Interviewer: The binder covers a patch of strands and neighbouring loops on a C-type lysozyme inhibitor domain-containing protein from Sphingomonadales.

The target is: MRRSAPLALAAATLMLAACASTPARTGTSYDCDRGTRLVVNYLPNAAIVRVNGRQTMTLRSTPANMGQIYENKSGARLHRTGNSVTWNTALRSAPESCRVAMRPL

The starting nanobody is: EVQLVESGGGLVQAGGSLRLSCAASGFTLDDLFSGWYRQAPGKQRVVVASIILDDDTHYPDSVKGRFTISRDNAKNTVYLQMNSLKPEDTAVYYCAKLLEDSEDFELHWGQGTQVTVSS

How do they meet?

Designer: Binder F105, in CDR3, rests against target strand residues including V39, I48 and R50, while CDR2 reaches target N45, T58 and R60. Every structure and binding outcome here is computed, with no experiment behind it. Each round builds on the best design so far, the reference, and only improvements carry forward.

Interviewer: Is the binder replacement E103Y bad news for binding?

Designer: Yes, predicted binding suffers. The CDR3 glutamate grazes target R50, whereas tyrosine finds no steady partner. The binder shifts, and its F105 loses a backbone hydrogen bond to target N41.

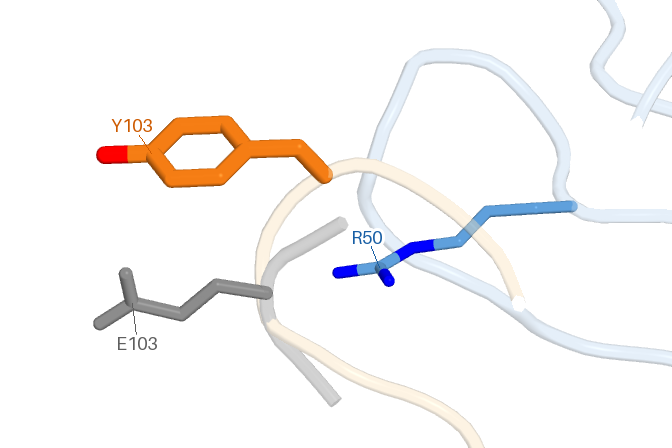
E103Y beside target R50, with the old side chain gray, the new one orange and target residues blue. Here and below, any dashes link polar atoms that lie close in one sampled model; the text counts only contacts that most of the models share.

Interviewer: Say we introduce L32M/S102Y/L107N. Gain, loss or no real change?

Designer: A large predicted loss. In the reference, CDR1's L32 touches target I48 and T56, while the other two make little contact. The variant cannot be placed reliably, so contacts cannot identify the cause.

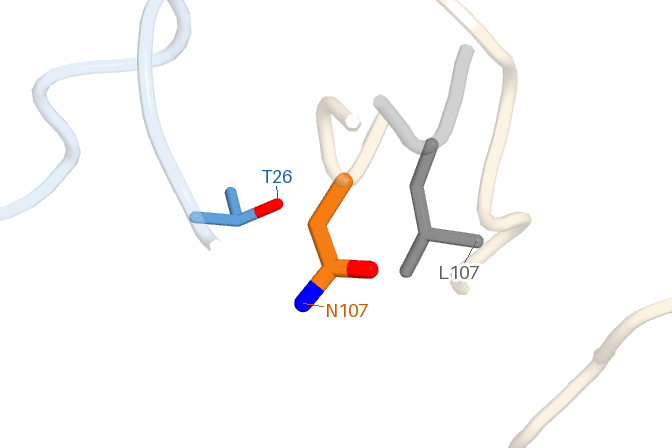
L107N beside target T26.

Interviewer: Would I regret ordering L99W/F105Y/E106N?

Designer: Probably; modelled binding gets far worse. These CDR3 replacements alter the central phenylalanine and a glutamate that hydrogen-bonds to target T26. Either could matter, but no dependable pose emerges.

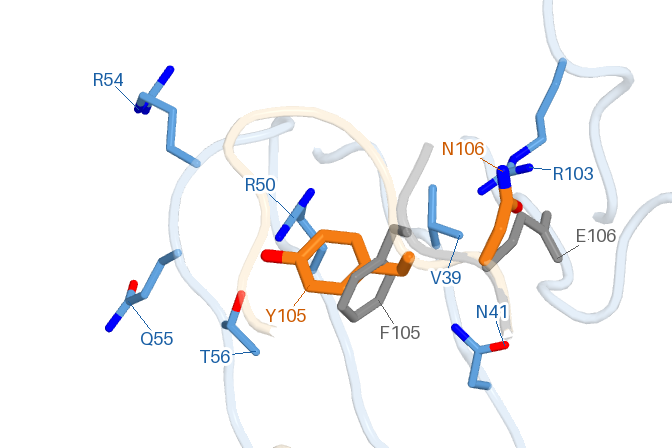
F105Y/E106N laid onto the earlier pose, near target V39, N41 and R50.

Interviewer: Does I52A/D101E/D104N/E106W hurt?

Designer: Yes, computed binding falls. Binder W106 trades glutamate's hydrogen bonds with target T26 for packing along P23 to R25, and binder N104 bonds to that arginine. But the pose moves, separating binder L53 from target T58 and binder F105 from target V49.

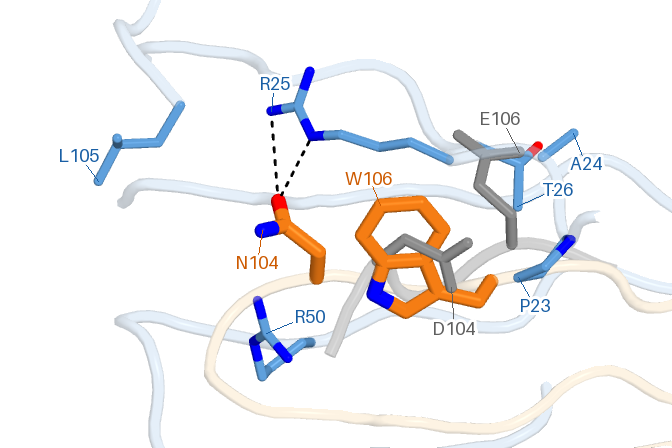
E106W/D104N near target P23 to T26, with the old binder laid onto the new pose.

Interviewer: Suppose we build S102R/E103R/F105H/L107G. Gain, loss or neither?

Designer: A heavy predicted loss, without a trustworthy pose. Arginines near target R50 may repel it, and histidine makes binder position 105 more polar, but neither effect is isolated.

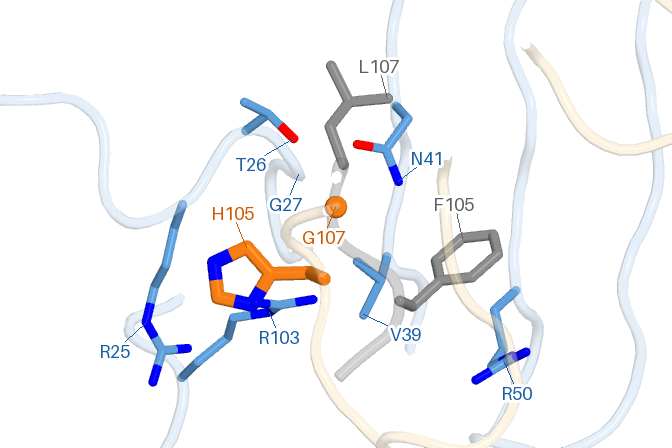
F105H/L107G laid onto the earlier pose, near target T26, V39 and N41.

Interviewer: Is F33Y/I52F/D56W an order I'd regret?

Designer: No, it improves predicted binding and becomes the reference. In CDR2, I52 only skims the surface, whereas F52, in a shifted pose, covers target L43, A46, I48 and T58, a largely nonpolar patch suited to a ring. Binder Y33 keeps target L43, and binder W56 lies against target R60 without aspartate's salt bridge. The credit cannot be divided here.

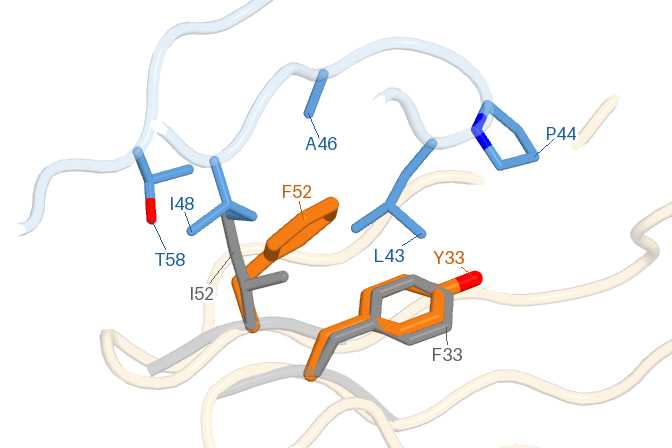
I52F/F33Y near target L43, A46 and I48, with the old binder laid onto the new pose.

Interviewer: Frankly, is Y33W/H58Q/D104E/L107Y bad news?

Designer: No, the prediction is neutral. Binder W33 and Y107 preserve their predecessors' contacts, while Q58 loses histidine's hydrogen bond to target N45. The salt bridge from binder position 104 moves from target R103 to R25.

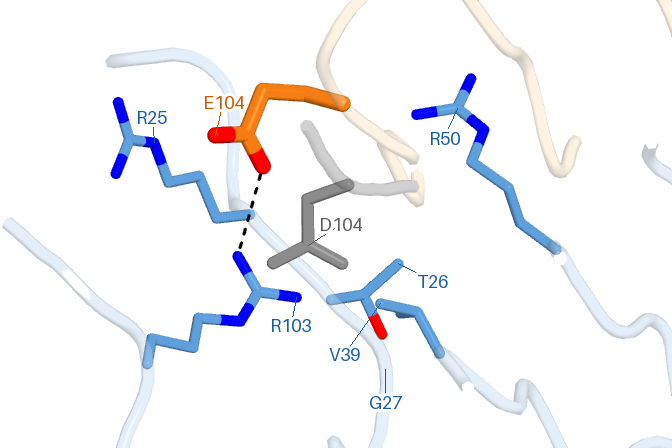
D104E with target R25 and R103.

Interviewer: Say we make F52I/W56D/H58Y/S102G. Which way does binding go?

Designer: Down, in the prediction. Binder I52 gives up target L43, A46 and I48, and binder Y58 drops the hydrogen bond to target N45. Binder D56 gains a salt bridge to target R60, but binder D54 loses its own.

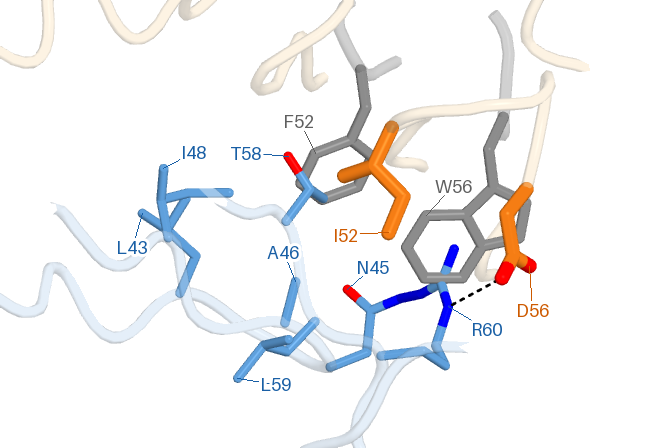
F52I/W56D with target L43, I48, T58 and R60.

Interviewer: Would I be sorry to order W56N?

Designer: Not really; expected binding is about the same. The pose shifts and asparagine only brushes target R60, suggesting that tryptophan's packing there is dispensable. A new salt bridge from binder E106 to target R25 may compensate.

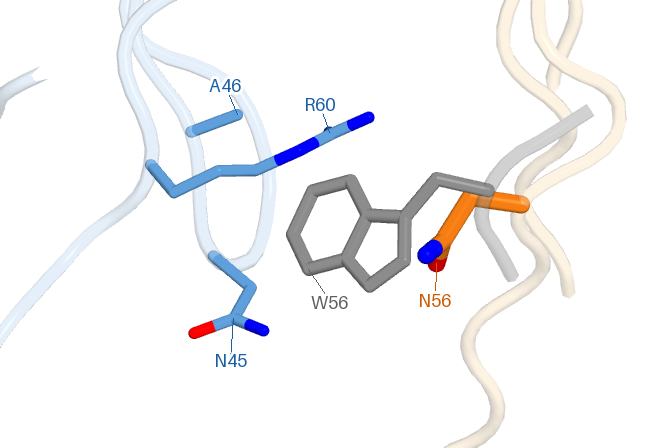
W56N with target N45, A46 and R60.

Interviewer: Does W56D/D101E/F105I/L107Y spell trouble?

Designer: Yes, predicted binding suffers badly. Binder F105 spans target V39 to N41 and I48 and pairs with the backbone of target T26; in the shifted pose, isoleucine reaches only target R50. Binder position 101 also loses its backbone hydrogen bond to that arginine.

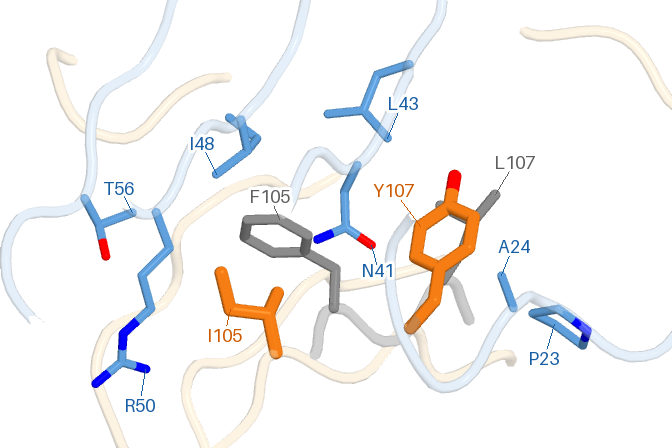
F105I/L107Y with target N41, L43, I48 and R50.

Interviewer: Put in W56D/E103G/F105L/L107W. Gain, loss or no change?

Designer: A large computed loss. The binder moves, leaving its L105 with only target R50, and glycine removes salt bridges to target R25 and R103. Binder W107 reaches target N41 and L43 but loses backbone pairing with A24.

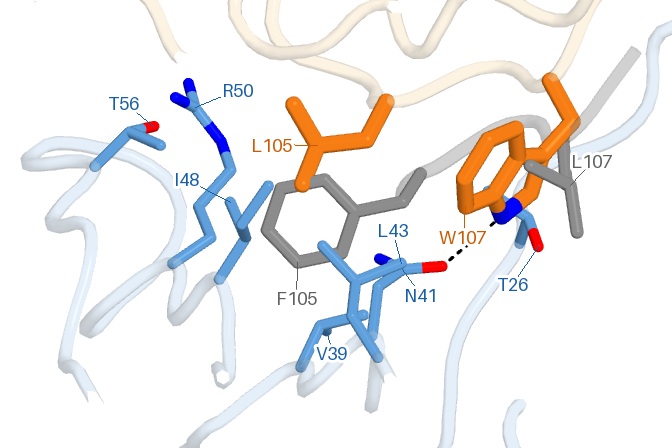
F105L/L107W with target T26, N41, L43 and R50.

Interviewer: Would I regret D104E alone?

Designer: No, modelled binding improves, making this the reference. Aspartate forms a salt bridge with target R103; glutamate, one carbon longer, pairs with target R25 instead, and binder F105 adds packing against target T26. The extra reach seems useful, so its earlier companions, Y33W/H58Q/L107Y, probably cancel the benefit between them.

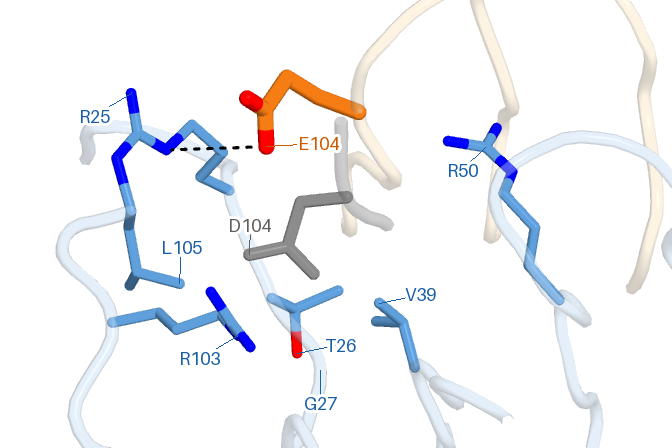
D104E with target R25, T26 and R103.

Interviewer: Is H58S/E100W/F105T/E106Q bad for binding?

Designer: Yes, the prediction is much worse. Binder W100 lacks glutamate's salt bridge to target R50 and hydrogen bond to target T56. Small, polar threonine makes hydrogen bonds to target T26 and N41 but gives up phenylalanine's broad packing.

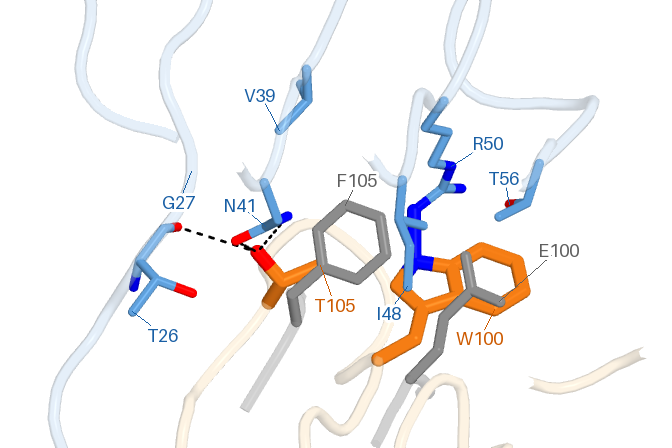
F105T/E100W with target T26, N41, R50 and T56.

Interviewer: Say we engineer just W56D. Gain, loss or neither?

Designer: A predicted loss, despite a salt bridge to target R60. Binder F52 picks up that arginine and leaves target I48. Since similarly sized asparagine is tolerated, the likelier problem is another negative charge in an already acidic CDR2.

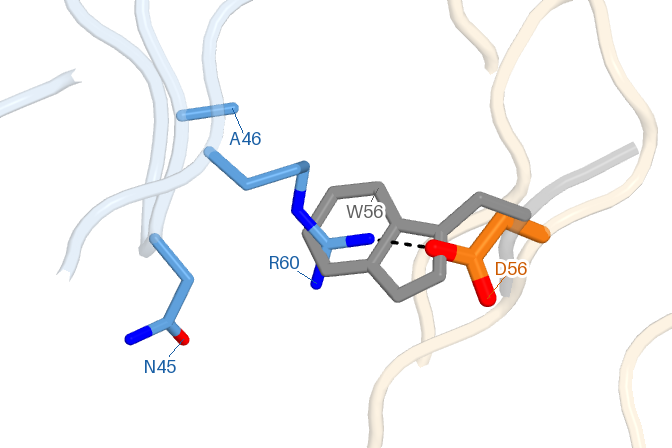
W56D with target N45, A46 and R60.

Interviewer: Is F52L something I'd regret?

Designer: Not really; computed binding hardly changes. Leucine keeps target A46 but releases I48 and T58. New contacts in the shifted pose, including binder framework Y37 against target P23, may make up the difference.

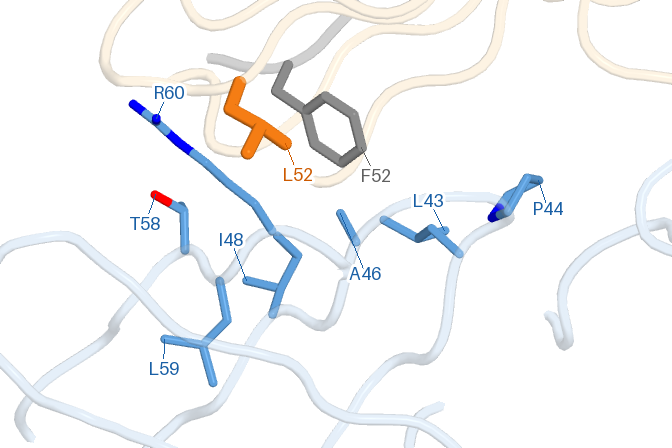
F52L with target A46, I48 and T58.

Interviewer: Honestly, is Y33R bad news?

Designer: Yes, predicted binding drops sharply. Both CDR1 side chains touch target L43, but arginine brings a charge that presumably suits this nonpolar spot poorly. Binder Y37 and L98 also lose target P44 and I48, respectively.

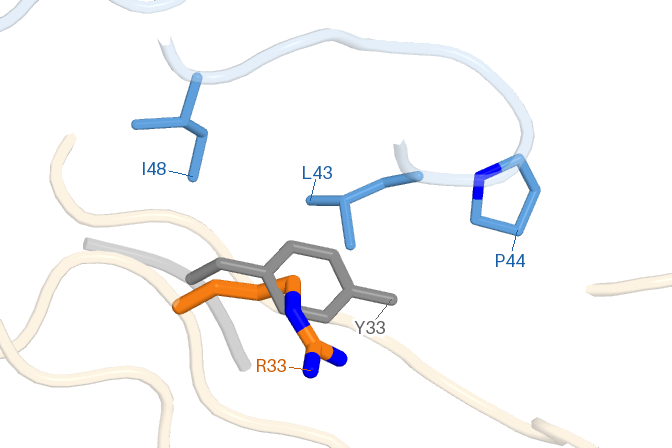
Y33R with target L43, P44 and I48.

Interviewer: With H58Y/F105L/E106Q, do we gain, lose or stay level?

Designer: We stay about level in the prediction. Binder Y58 loses the hydrogen bond to target N45, while binder Q106 settles against target T26. In the shifted pose, leucine keeps target V39 and R50 and makes a backbone hydrogen bond to N41, so binder position 105 can manage without a ring in some settings.

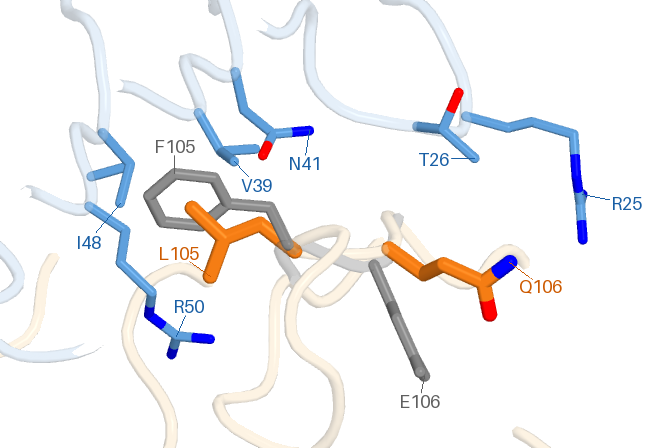
F105L/E106Q near target T26, V39 and R50, with the old binder laid onto the new pose.

Interviewer: Would I regret ordering L99W/S102D/E103Y/E106Y?

Designer: No, expected binding improves, and this becomes the reference. Binder W99 reaches target P23, where leucine has no steady contact, and binder Y106 lies against target R25, which glutamate only grazes. Rings suit both proline and arginine. Binder positions 102 and 103 keep their contacts with target R50, and binder H108 gains target S21. No replacement earns sole credit, and E103Y alone is unfavourable in the starting design.

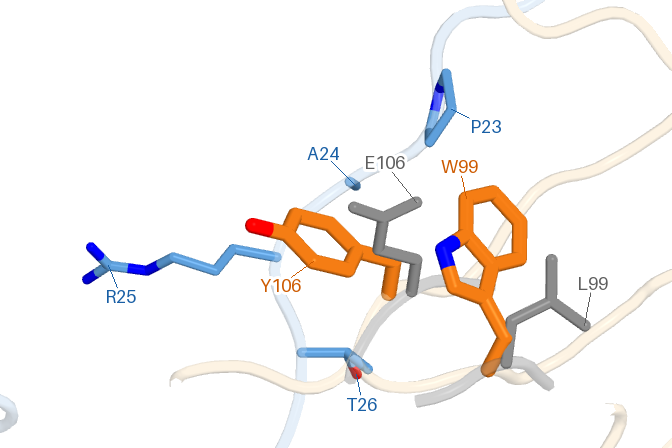
E106Y/L99W with target P23 to T26.

Interviewer: Is W56Q/E100W/D101Y/L107K bad news?

Designer: Yes, modelled binding suffers greatly. Target R50 loses its salt bridge from binder position 100 and backbone hydrogen bonds from positions 101 and 103, plausibly the main cost. Binder Q56 hydrogen-bonds to target R60, while binder K107 loses leucine's packing against target T26.

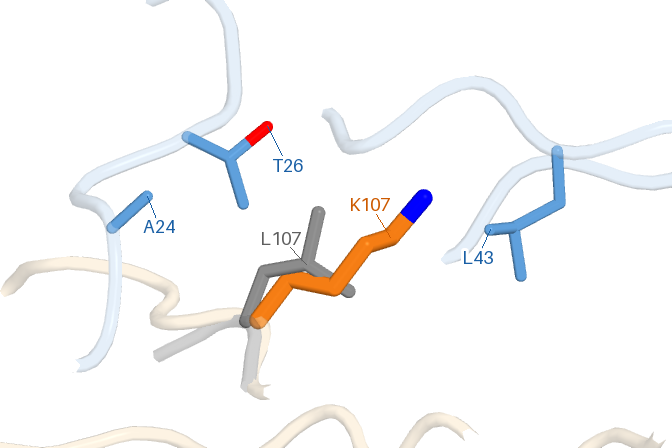
L107K with target A24, T26 and L43.

Interviewer: Which design comes out best?

Designer: The one combining F33Y/I52F/D56W, D104E and L99W/S102D/E103Y/E106Y. It is predicted to bind far better than the start, with a confidently modelled interface.

Its sequence is: EVQLVESGGGLVQAGGSLRLSCAASGFTLDDLYSGWYRQAPGKQRVVVASIFLDDWTHYPDSVKGRFTISRDNAKNTVYLQMNSLKPEDTAVYYCAKLWEDDYEFYLHWGQGTQVTVSS

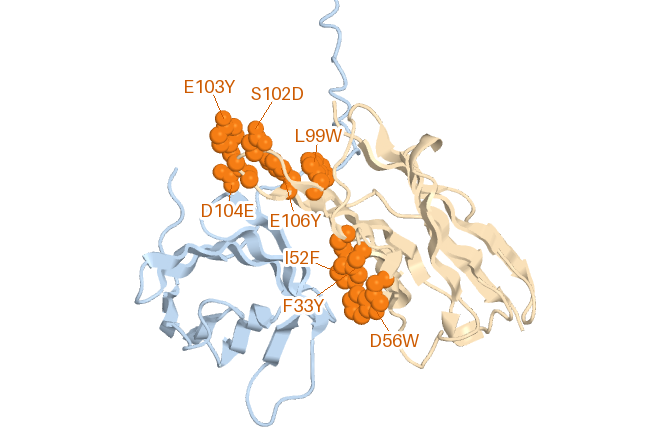
The final complex, with the target pale blue, the binder pale orange and side chains that differ from the start as orange spheres.

Interviewer: So what does this target want from a binder?

Designer: The predictions favor a hydrophobic centre: binder F105 over target V39 and I48, binder F52 near target A46, and an aromatic at binder 33 against target L43. Leucine can serve at 52, but only sometimes at 105. Around that centre, they favor binder glutamates at 100 and 104 for target R50 and R25 and, as part of a combined change, rings at binder 99 and 106 along target P23 to R25.

They disfavor arginine at binder 33 and aspartate at 56, where neutral tryptophan or asparagine does better. Combinations putting polar residues at binder 105 or tryptophan at 100 also fare badly, though those replacements are never isolated.